Substitutions in a nanobody against mouse NUDT22

The target is the Nudix hydrolase domain of mouse uridine diphosphate glucose pyrophosphatase NUDT22.

Target sequence: ADPLGVGAALVTADDFLVFLRRSQQVAEAPGLVDVPGGHPEPQALCSGGIPRHKDLPGLLVVRELFSSVLQEICDEVNLPLHTLSQPLLLGIACNETSAGRASAEFYVQCSLTSEEVRSYYLSGGPEAHESTGIIFVETQRVQRLQETEMWAQLCPSAKGAILLYNRH

Starting nanobody, numbered sequentially along the chain: EVKLVESGGGLVQPGGSLRLSCAASGRTSGLNIMGWYRQTPGKQRDLVAGISRDGSTTYGDSVKGRFTISRDNTKNTVYLQMNSLKPEDTAVYYCAAFFRPEEGIYEFGYWGQGTQVTVSS

Modelled complex:
């Protein structure tokens, strides 16, 4: 089975949701729009001969997902960890077009404004991140995002995150 | 993809002037703001000036009164007139493009290759 992904509905202090534009050069979903996230590596759970995650209590696996989503945000959006809230799990999103692909979707509040987040993201230039662009959507607009042309550009995981976000 | 091409950089003495240009080509639908950032080695890119489609401008504090940004929408080109140049204006100047494809949706991350401006006697 594919590893469980993580993603975040990341909301800025001035009420924007943050998205990232995928590279045209990647094999999966080129040029589409995703939420910040990735595929966690259970580093602390696997190194040093510790048993695989299936031998650990479910709570410990869930804690790893929470810390992983924050790390993915920091790595890709270049935000200081202290600006991010503890994540709130919104649910699990499954890709309708492929069996077994799933992501845990979180809500994360950022203490920075969209302008400050943009500044952090852009500050290292294009080589500082894998995505090719950053997108901000007013949270008021997110309630009906499916009515926009942007909706067609969203990855399935991003659509799932938005649907879960809108119900929370 | 949008492509941004800068020109007009160079070496100039303190108190002198330069004019930078940036032409946007390719995908320009939704292009809203064009502008300039600058970067010195070891530092982050700082906003110099921006201009929206309707002509509204924003300037960094250190360049107000000395630099003027203008835009020719028919050519998708912005210009930065830099007067009274100082050694601290020495940097690589990058053109940037900001998109507003739909109301309430904003996209950033498009840069030119950069053009060097050096102010030195």
């Amino acid at each position: 089975a594919d590893p469980l992904g993580v993603g975040a509905a990341l909301v800025t202090a001035d009420d924007f949701l943050v998205f990232l534009r995928r590279s045209q050069q990647v094999a999966e979903a080129p040029g589409l729009v995703d939420v910040p996230g990735g595929h966690p590596e259970p580093q602390a759970l696997c190194s040093g001969g510790i048993p695989r995650h299936k031998d650990l209590p479910g709570l410990l696996v869930v804690r790893e997902l929470f810390s992983s989503v924050l790390q993915e945000i920091c790595d890709e959006v270049n935000l200081p960890l202290h600006t991010l809230s503890q994540p709130l799990l919104l649910g699990i999103a499954c890709n309708e077009t492929s069996a077994g692909r799933a992501s845990a979707e979180f809500y994360v509040q950022c203490s920075l404004t969209s302008e400050e987040v943009r500044s952090y993201y852009l500050s290292g230039g294009p080589e500082a991140h894998e995505s090719t662009g950053i997108i901000f959507v007013e949270t008021q607009r997110v309630q009906r995002l499916q009515e926009t042309e942007m909706w067609a550009q969203l990855c399935p995981s991003a659509k799932g995150a938005i649907l879960l976000y809108n119900r929370h | 993809e949008v492509k941004l091409v800068e020109s007009g950089g160079g070496l100039v003495q303190p108190g002198g002037s330069l004019r930078l240009s940036c032409a946007a080509s390719g995908r320009t639908s939704g292009l809203n703001i064009m502008g300039w950032y600058r970067q010195t080695p070891g530092k982050q890119r700082d906003l110099v000036a921006g201009i929206s489609r309707d002509g509204s401008t924003t300037y960094g504090d250190s360049v107000k009164g000395r630099f003027t940004i203008s835009r020719d929408n028919t050519k998708n080109t912005v210009y930065l007139q830099m007067n009274s140049l100082k050694p601290e204006d020495t940097a690589v100047y990058y053109c940037a493009a900001f998109f507003r494809p739909e109301e309430g949706i904003y996209e950033f991350g498009y840069w030119g290759q950069g053009t060097q401006v050096t102010v030195s006697s």

Every structure and outcome below comes from a model's predictions, with nothing measured in a laboratory.

The first mutant carries I33E in the binder's CDR1, and the modelled interface improves. Neither isoleucine nor glutamate holds a steady contact with the target here, so the contacts do not explain the result. This mutant becomes the incumbent, the best design so far and the base for further substitutions.

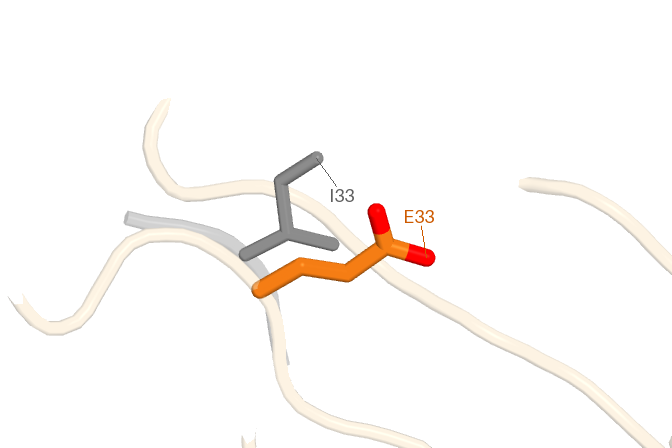
I33E, with no target residue near enough to draw; close-ups show the old side chain in gray, the new in orange and target residues in blue. Throughout, dashed lines are the polar contacts of just the one model drawn; the text goes by what most predictions agree on, which may be fewer bonds.

E102G, in CDR3, brings a predicted loss. The glutamate lies against target T148 and E149 and hydrogen-bonds to the backbone of E149 and M150, despite the like charge of E149. Glycine keeps none of this, and a new salt bridge from binder E103 to target R141 apparently cannot compensate. E102 stays.

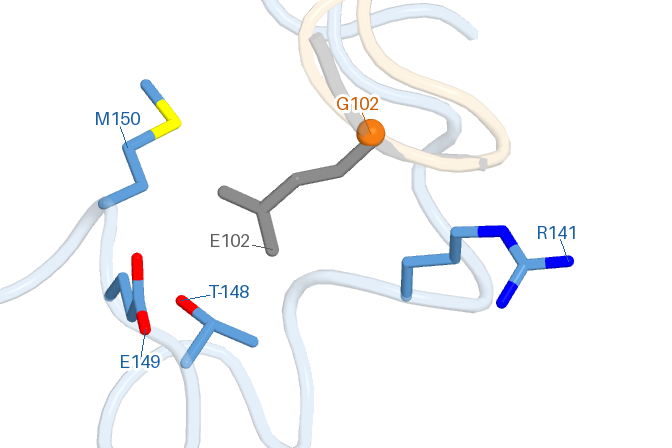
E102G beside target R141, T148, E149 and M150.

With G104M, also in CDR3, the nanobody is far less likely to bind, by the model. The glycine makes a backbone hydrogen bond with E138 on a target strand, whereas the mutant cannot be placed reliably on the target. Methionine may suit the available space or backbone shape poorly. The incumbent stands.

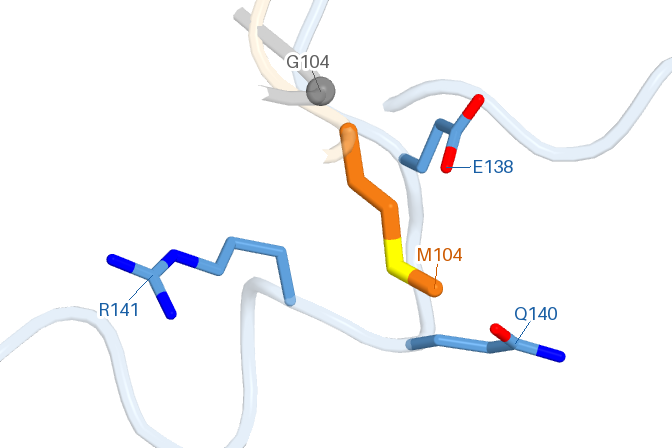
G104M with target E138, Q140 and R141.

Further along CDR3, E107Y causes a large predicted loss and is dropped. The glutamate forms a salt bridge with target R21 and rests against I135; with tyrosine, the model finds no dependable arrangement of the complex. A bulky neutral ring is probably a poor replacement for an acid facing arginine.

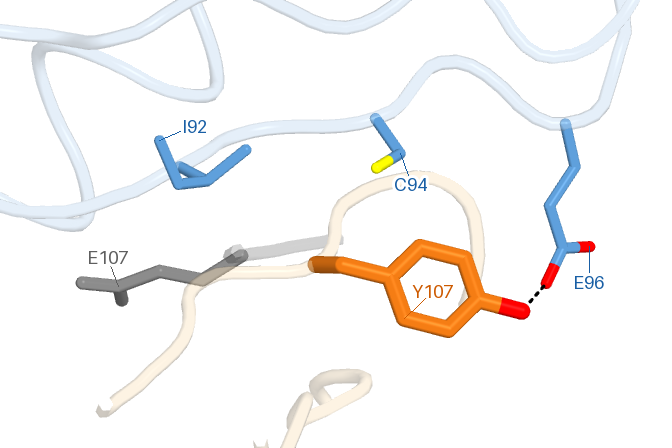
E107Y, with the old binder laid onto the new pose, near target I92, C94 and E96.

The next mutant has E102N, and the modelled interface deteriorates. Asparagine can form hydrogen bonds, but it is shorter than glutamate and, like glycine, makes no lasting target contact. This suggests that the position needs enough length to reach target T148 and E149. The incumbent keeps its glutamate.

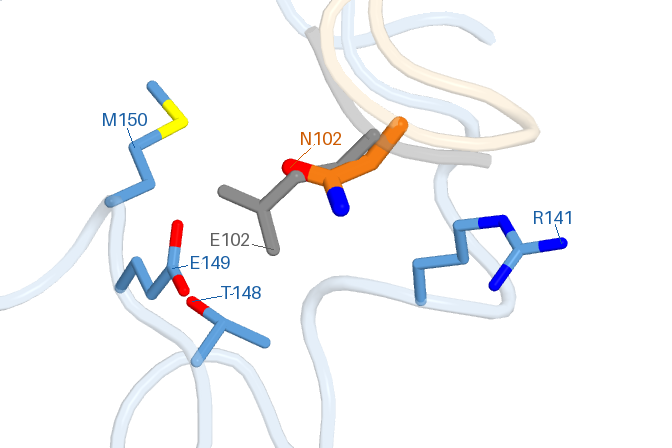
E102N beside target R141, T148, E149 and M150.

G109S, late in CDR3, makes binding much less likely in the model. Glycine only grazes target L122, T132 and G133. Serine instead settles against target Y121, while binder F108 loses its packing on target L122. Even a small side chain may displace the loop here. Polar contacts gained elsewhere, including a salt bridge from binder E33 to target R118, do not rescue the mutant, and G109 stays.

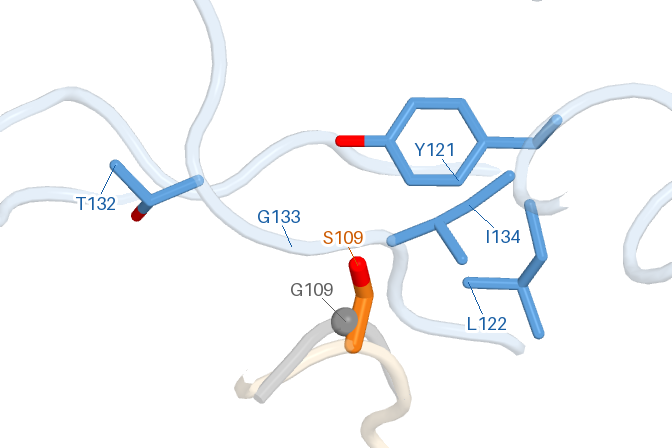
G109S among target Y121, L122, T132, G133 and I134.

Y106A, in CDR3, leaves the prediction about level. Alanine gives up the ring's packing against target F16 but preserves the backbone hydrogen bond with target F136. The ring therefore seems dispensable, although removing it offers no advantage, and the incumbent retains tyrosine.

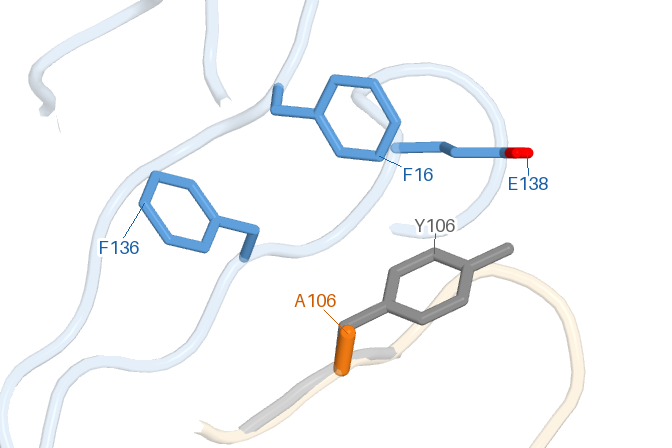
Y106A with target F16, F136 and E138.

S52T in CDR2 and P101L in CDR3 together give a predicted gain. Position 52 has no stable target contact before or after, and L101 just brushes target R21, where proline had no steady partner. Replacing proline could relax the loop, but neither substitution is tested alone, so neither can take the credit. Both enter the incumbent.

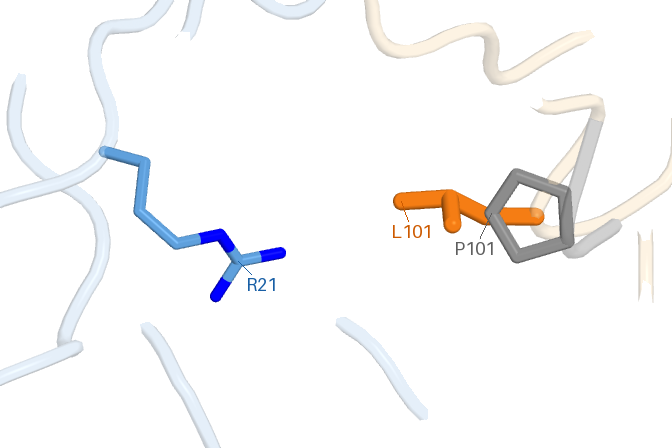
P101L near target R21.

F99L makes no appreciable difference to the modelled interface. Neither phenylalanine nor leucine at this CDR3 position engages the target consistently, which fits a neutral exchange of hydrophobic residues. F99 is retained.

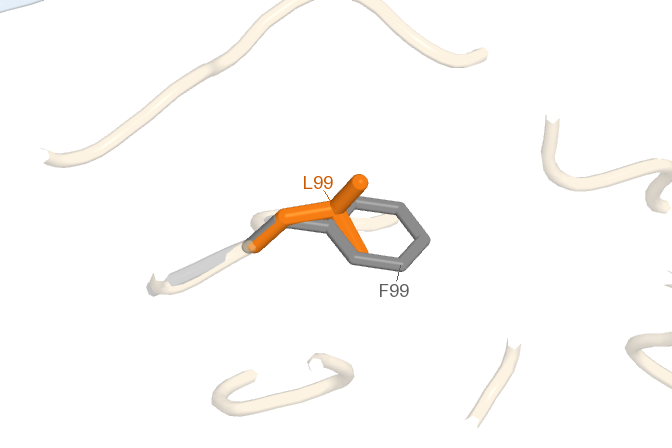
F99L, with no target residue close enough to show.

With Y110K, at the end of CDR3, the modelled interface improves slightly. Tyrosine has only a glancing contact with target R21, and lysine has no steady one, leaving the small gain unexplained. The substitution is carried forward.

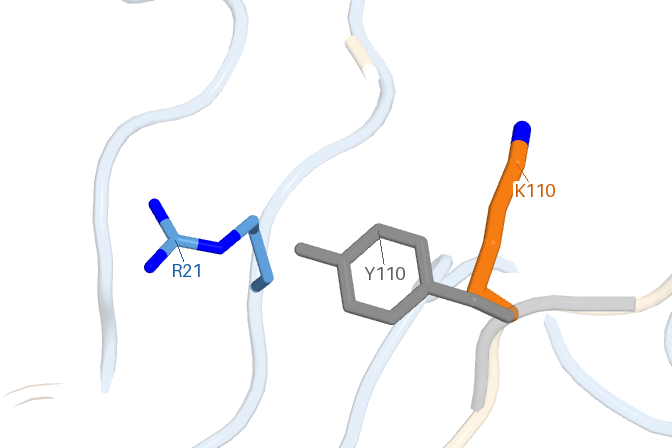
Y110K near target R21.

Y106V produces a large predicted loss and is set aside. Like alanine, valine keeps the backbone bond to target F136 and loses the contact with F16, so the missing ring is unlikely to be the whole cause. This time binder G104 also loses its backbone bond to target E138, and binder I105 leaves target T148. Valine branches close to the backbone and may distort the neighbouring pairing, though the incumbent has also changed since alanine was tried.

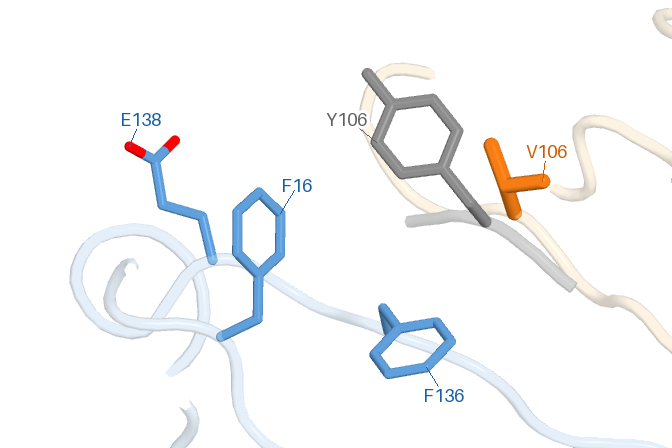
Y106V with target F16, F136 and E138.

F98G, early in CDR3, makes the nanobody more likely to bind, by the model. The phenylalanine's packing against target L122 disappears and glycine makes no contact in its place, but binder E33 gains a salt bridge with target R118. Removing the ring may let the loops settle more comfortably against this target helix. The mutant becomes the incumbent.

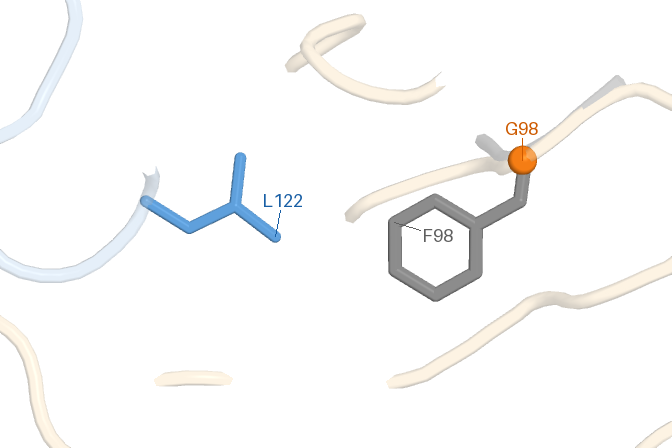
F98G beside target L122.

E33I restores the original CDR1 residue, with essentially no predicted change. The salt bridge with target R118 gives way to a faint contact, so that bridge seems to contribute little and is unlikely to explain the gain from F98G by itself. A substitution that helps in one background can be dispensable in another. The incumbent keeps E33.

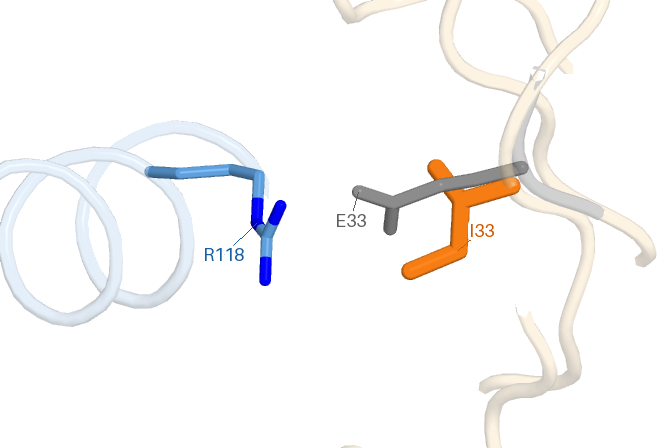
E33I beside target R118.

Under G104N, the modelled interface holds steady. Asparagine preserves the backbone bond with target E138 and adds packing and another hydrogen bond to it, while binder E102 gains a salt bridge with target R141. Asparagine often adopts backbone shapes otherwise typical of glycine, which could explain why it is tolerated where methionine is not. The extra contacts bring no clear benefit, and G104 remains.

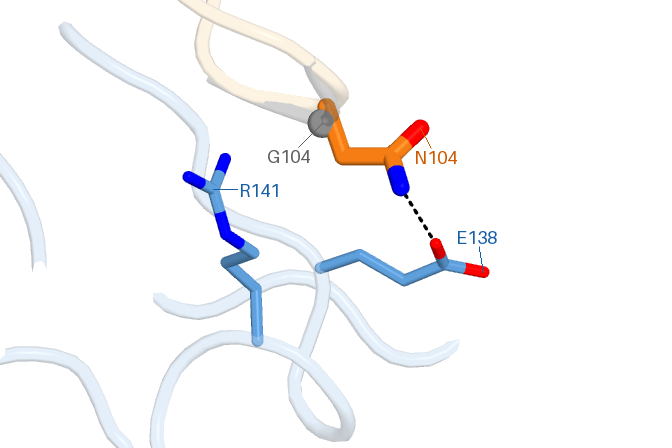
G104N with target E138 and R141.

Combining E107V and F108D in CDR3 makes the modelled interface deteriorate sharply. In the incumbent, E107 pairs with target R21, while F108 lies against target R118 and F136 and shares a backbone hydrogen bond with I134. The mutant has no trustworthy placement and is discarded. Losing the salt bridge and putting a charge in an aromatic ring's place are both plausible causes, and this pair cannot separate them.

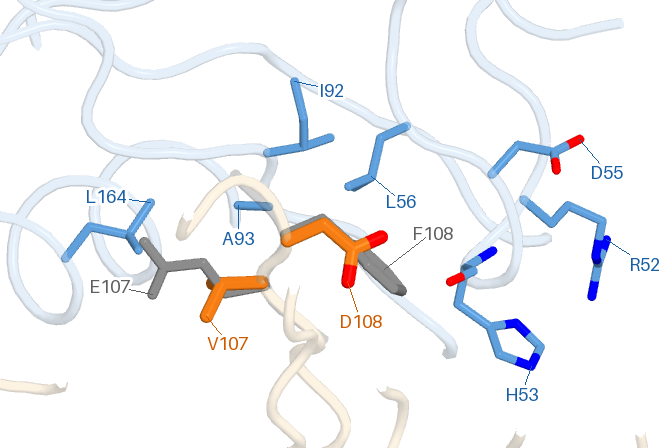
E107V and F108D, with the old binder laid onto the new pose, near target residues including R52, H53, L56 and I92.

E102R yields neither a predicted gain nor a loss. Arginine still reaches target T148 and trades glutamate's hydrogen bonds to the target backbone for a salt bridge with E149. Since long residues of either charge fare alike, while glycine and asparagine fare worse, reach appears to matter more than the sign of the charge. The incumbent is unchanged.

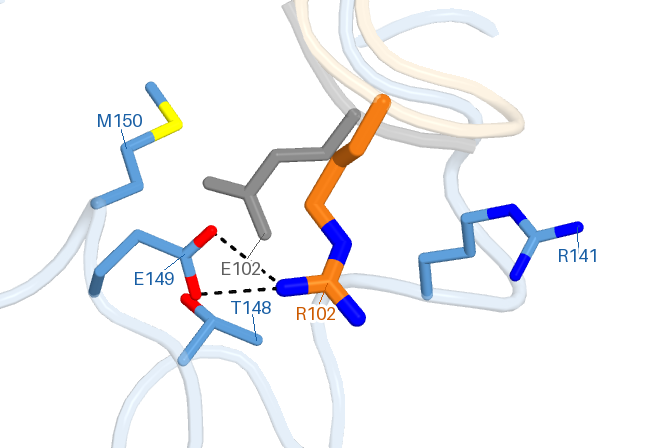
E102R beside target R141, T148, E149 and M150.

The best design overall carries I33E, S52T, F98G, P101L and Y110K, and the model rates it far more likely to bind than the starting nanobody.

Final sequence: EVKLVESGGGLVQPGGSLRLSCAASGRTSGLNEMGWYRQTPGKQRDLVAGITRDGSTTYGDSVKGRFTISRDNTKNTVYLQMNSLKPEDTAVYYCAAGFRLEEGIYEFGKWGQGTQVTVSS

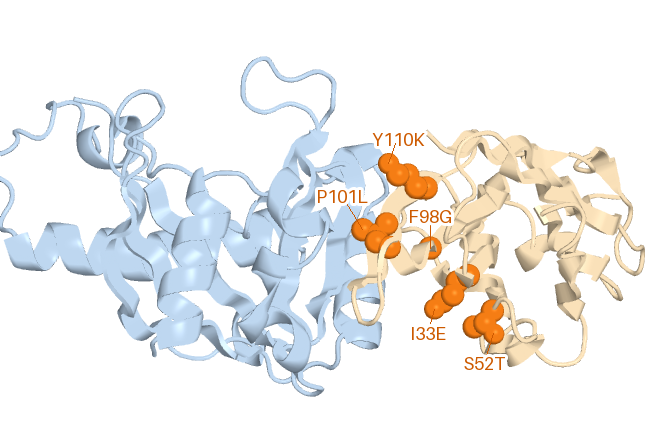
The final complex, with the target in pale blue, the binder in pale orange and side chains that differ from the start as orange spheres.

The predictions favor a binder whose CDR3 runs along the target strand from I134 to E138, held by backbone hydrogen bonds from binder positions 104, 106 and 108. Glycine or asparagine suits 104, and tyrosine or alanine suits 106. The favored designs keep glutamate at 107 for target R21, glycine at 109, and a long side chain at 102 that reaches target T148 and E149. Glycine is preferred to phenylalanine at 98.

Hydrophobic packing comes from binder I105 on target V137 and M150, and from binder F108 on target F136. The binder's framework residues Y37, Q44, R45 and W111 cover the target from L122 to P126. None of these is varied alone, so their importance is inferred from contacts. The predictions argue against glycine or asparagine at 102, methionine at 104, valine at 106, tyrosine at 107, serine at 109, and the pairing of valine at 107 with aspartate at 108.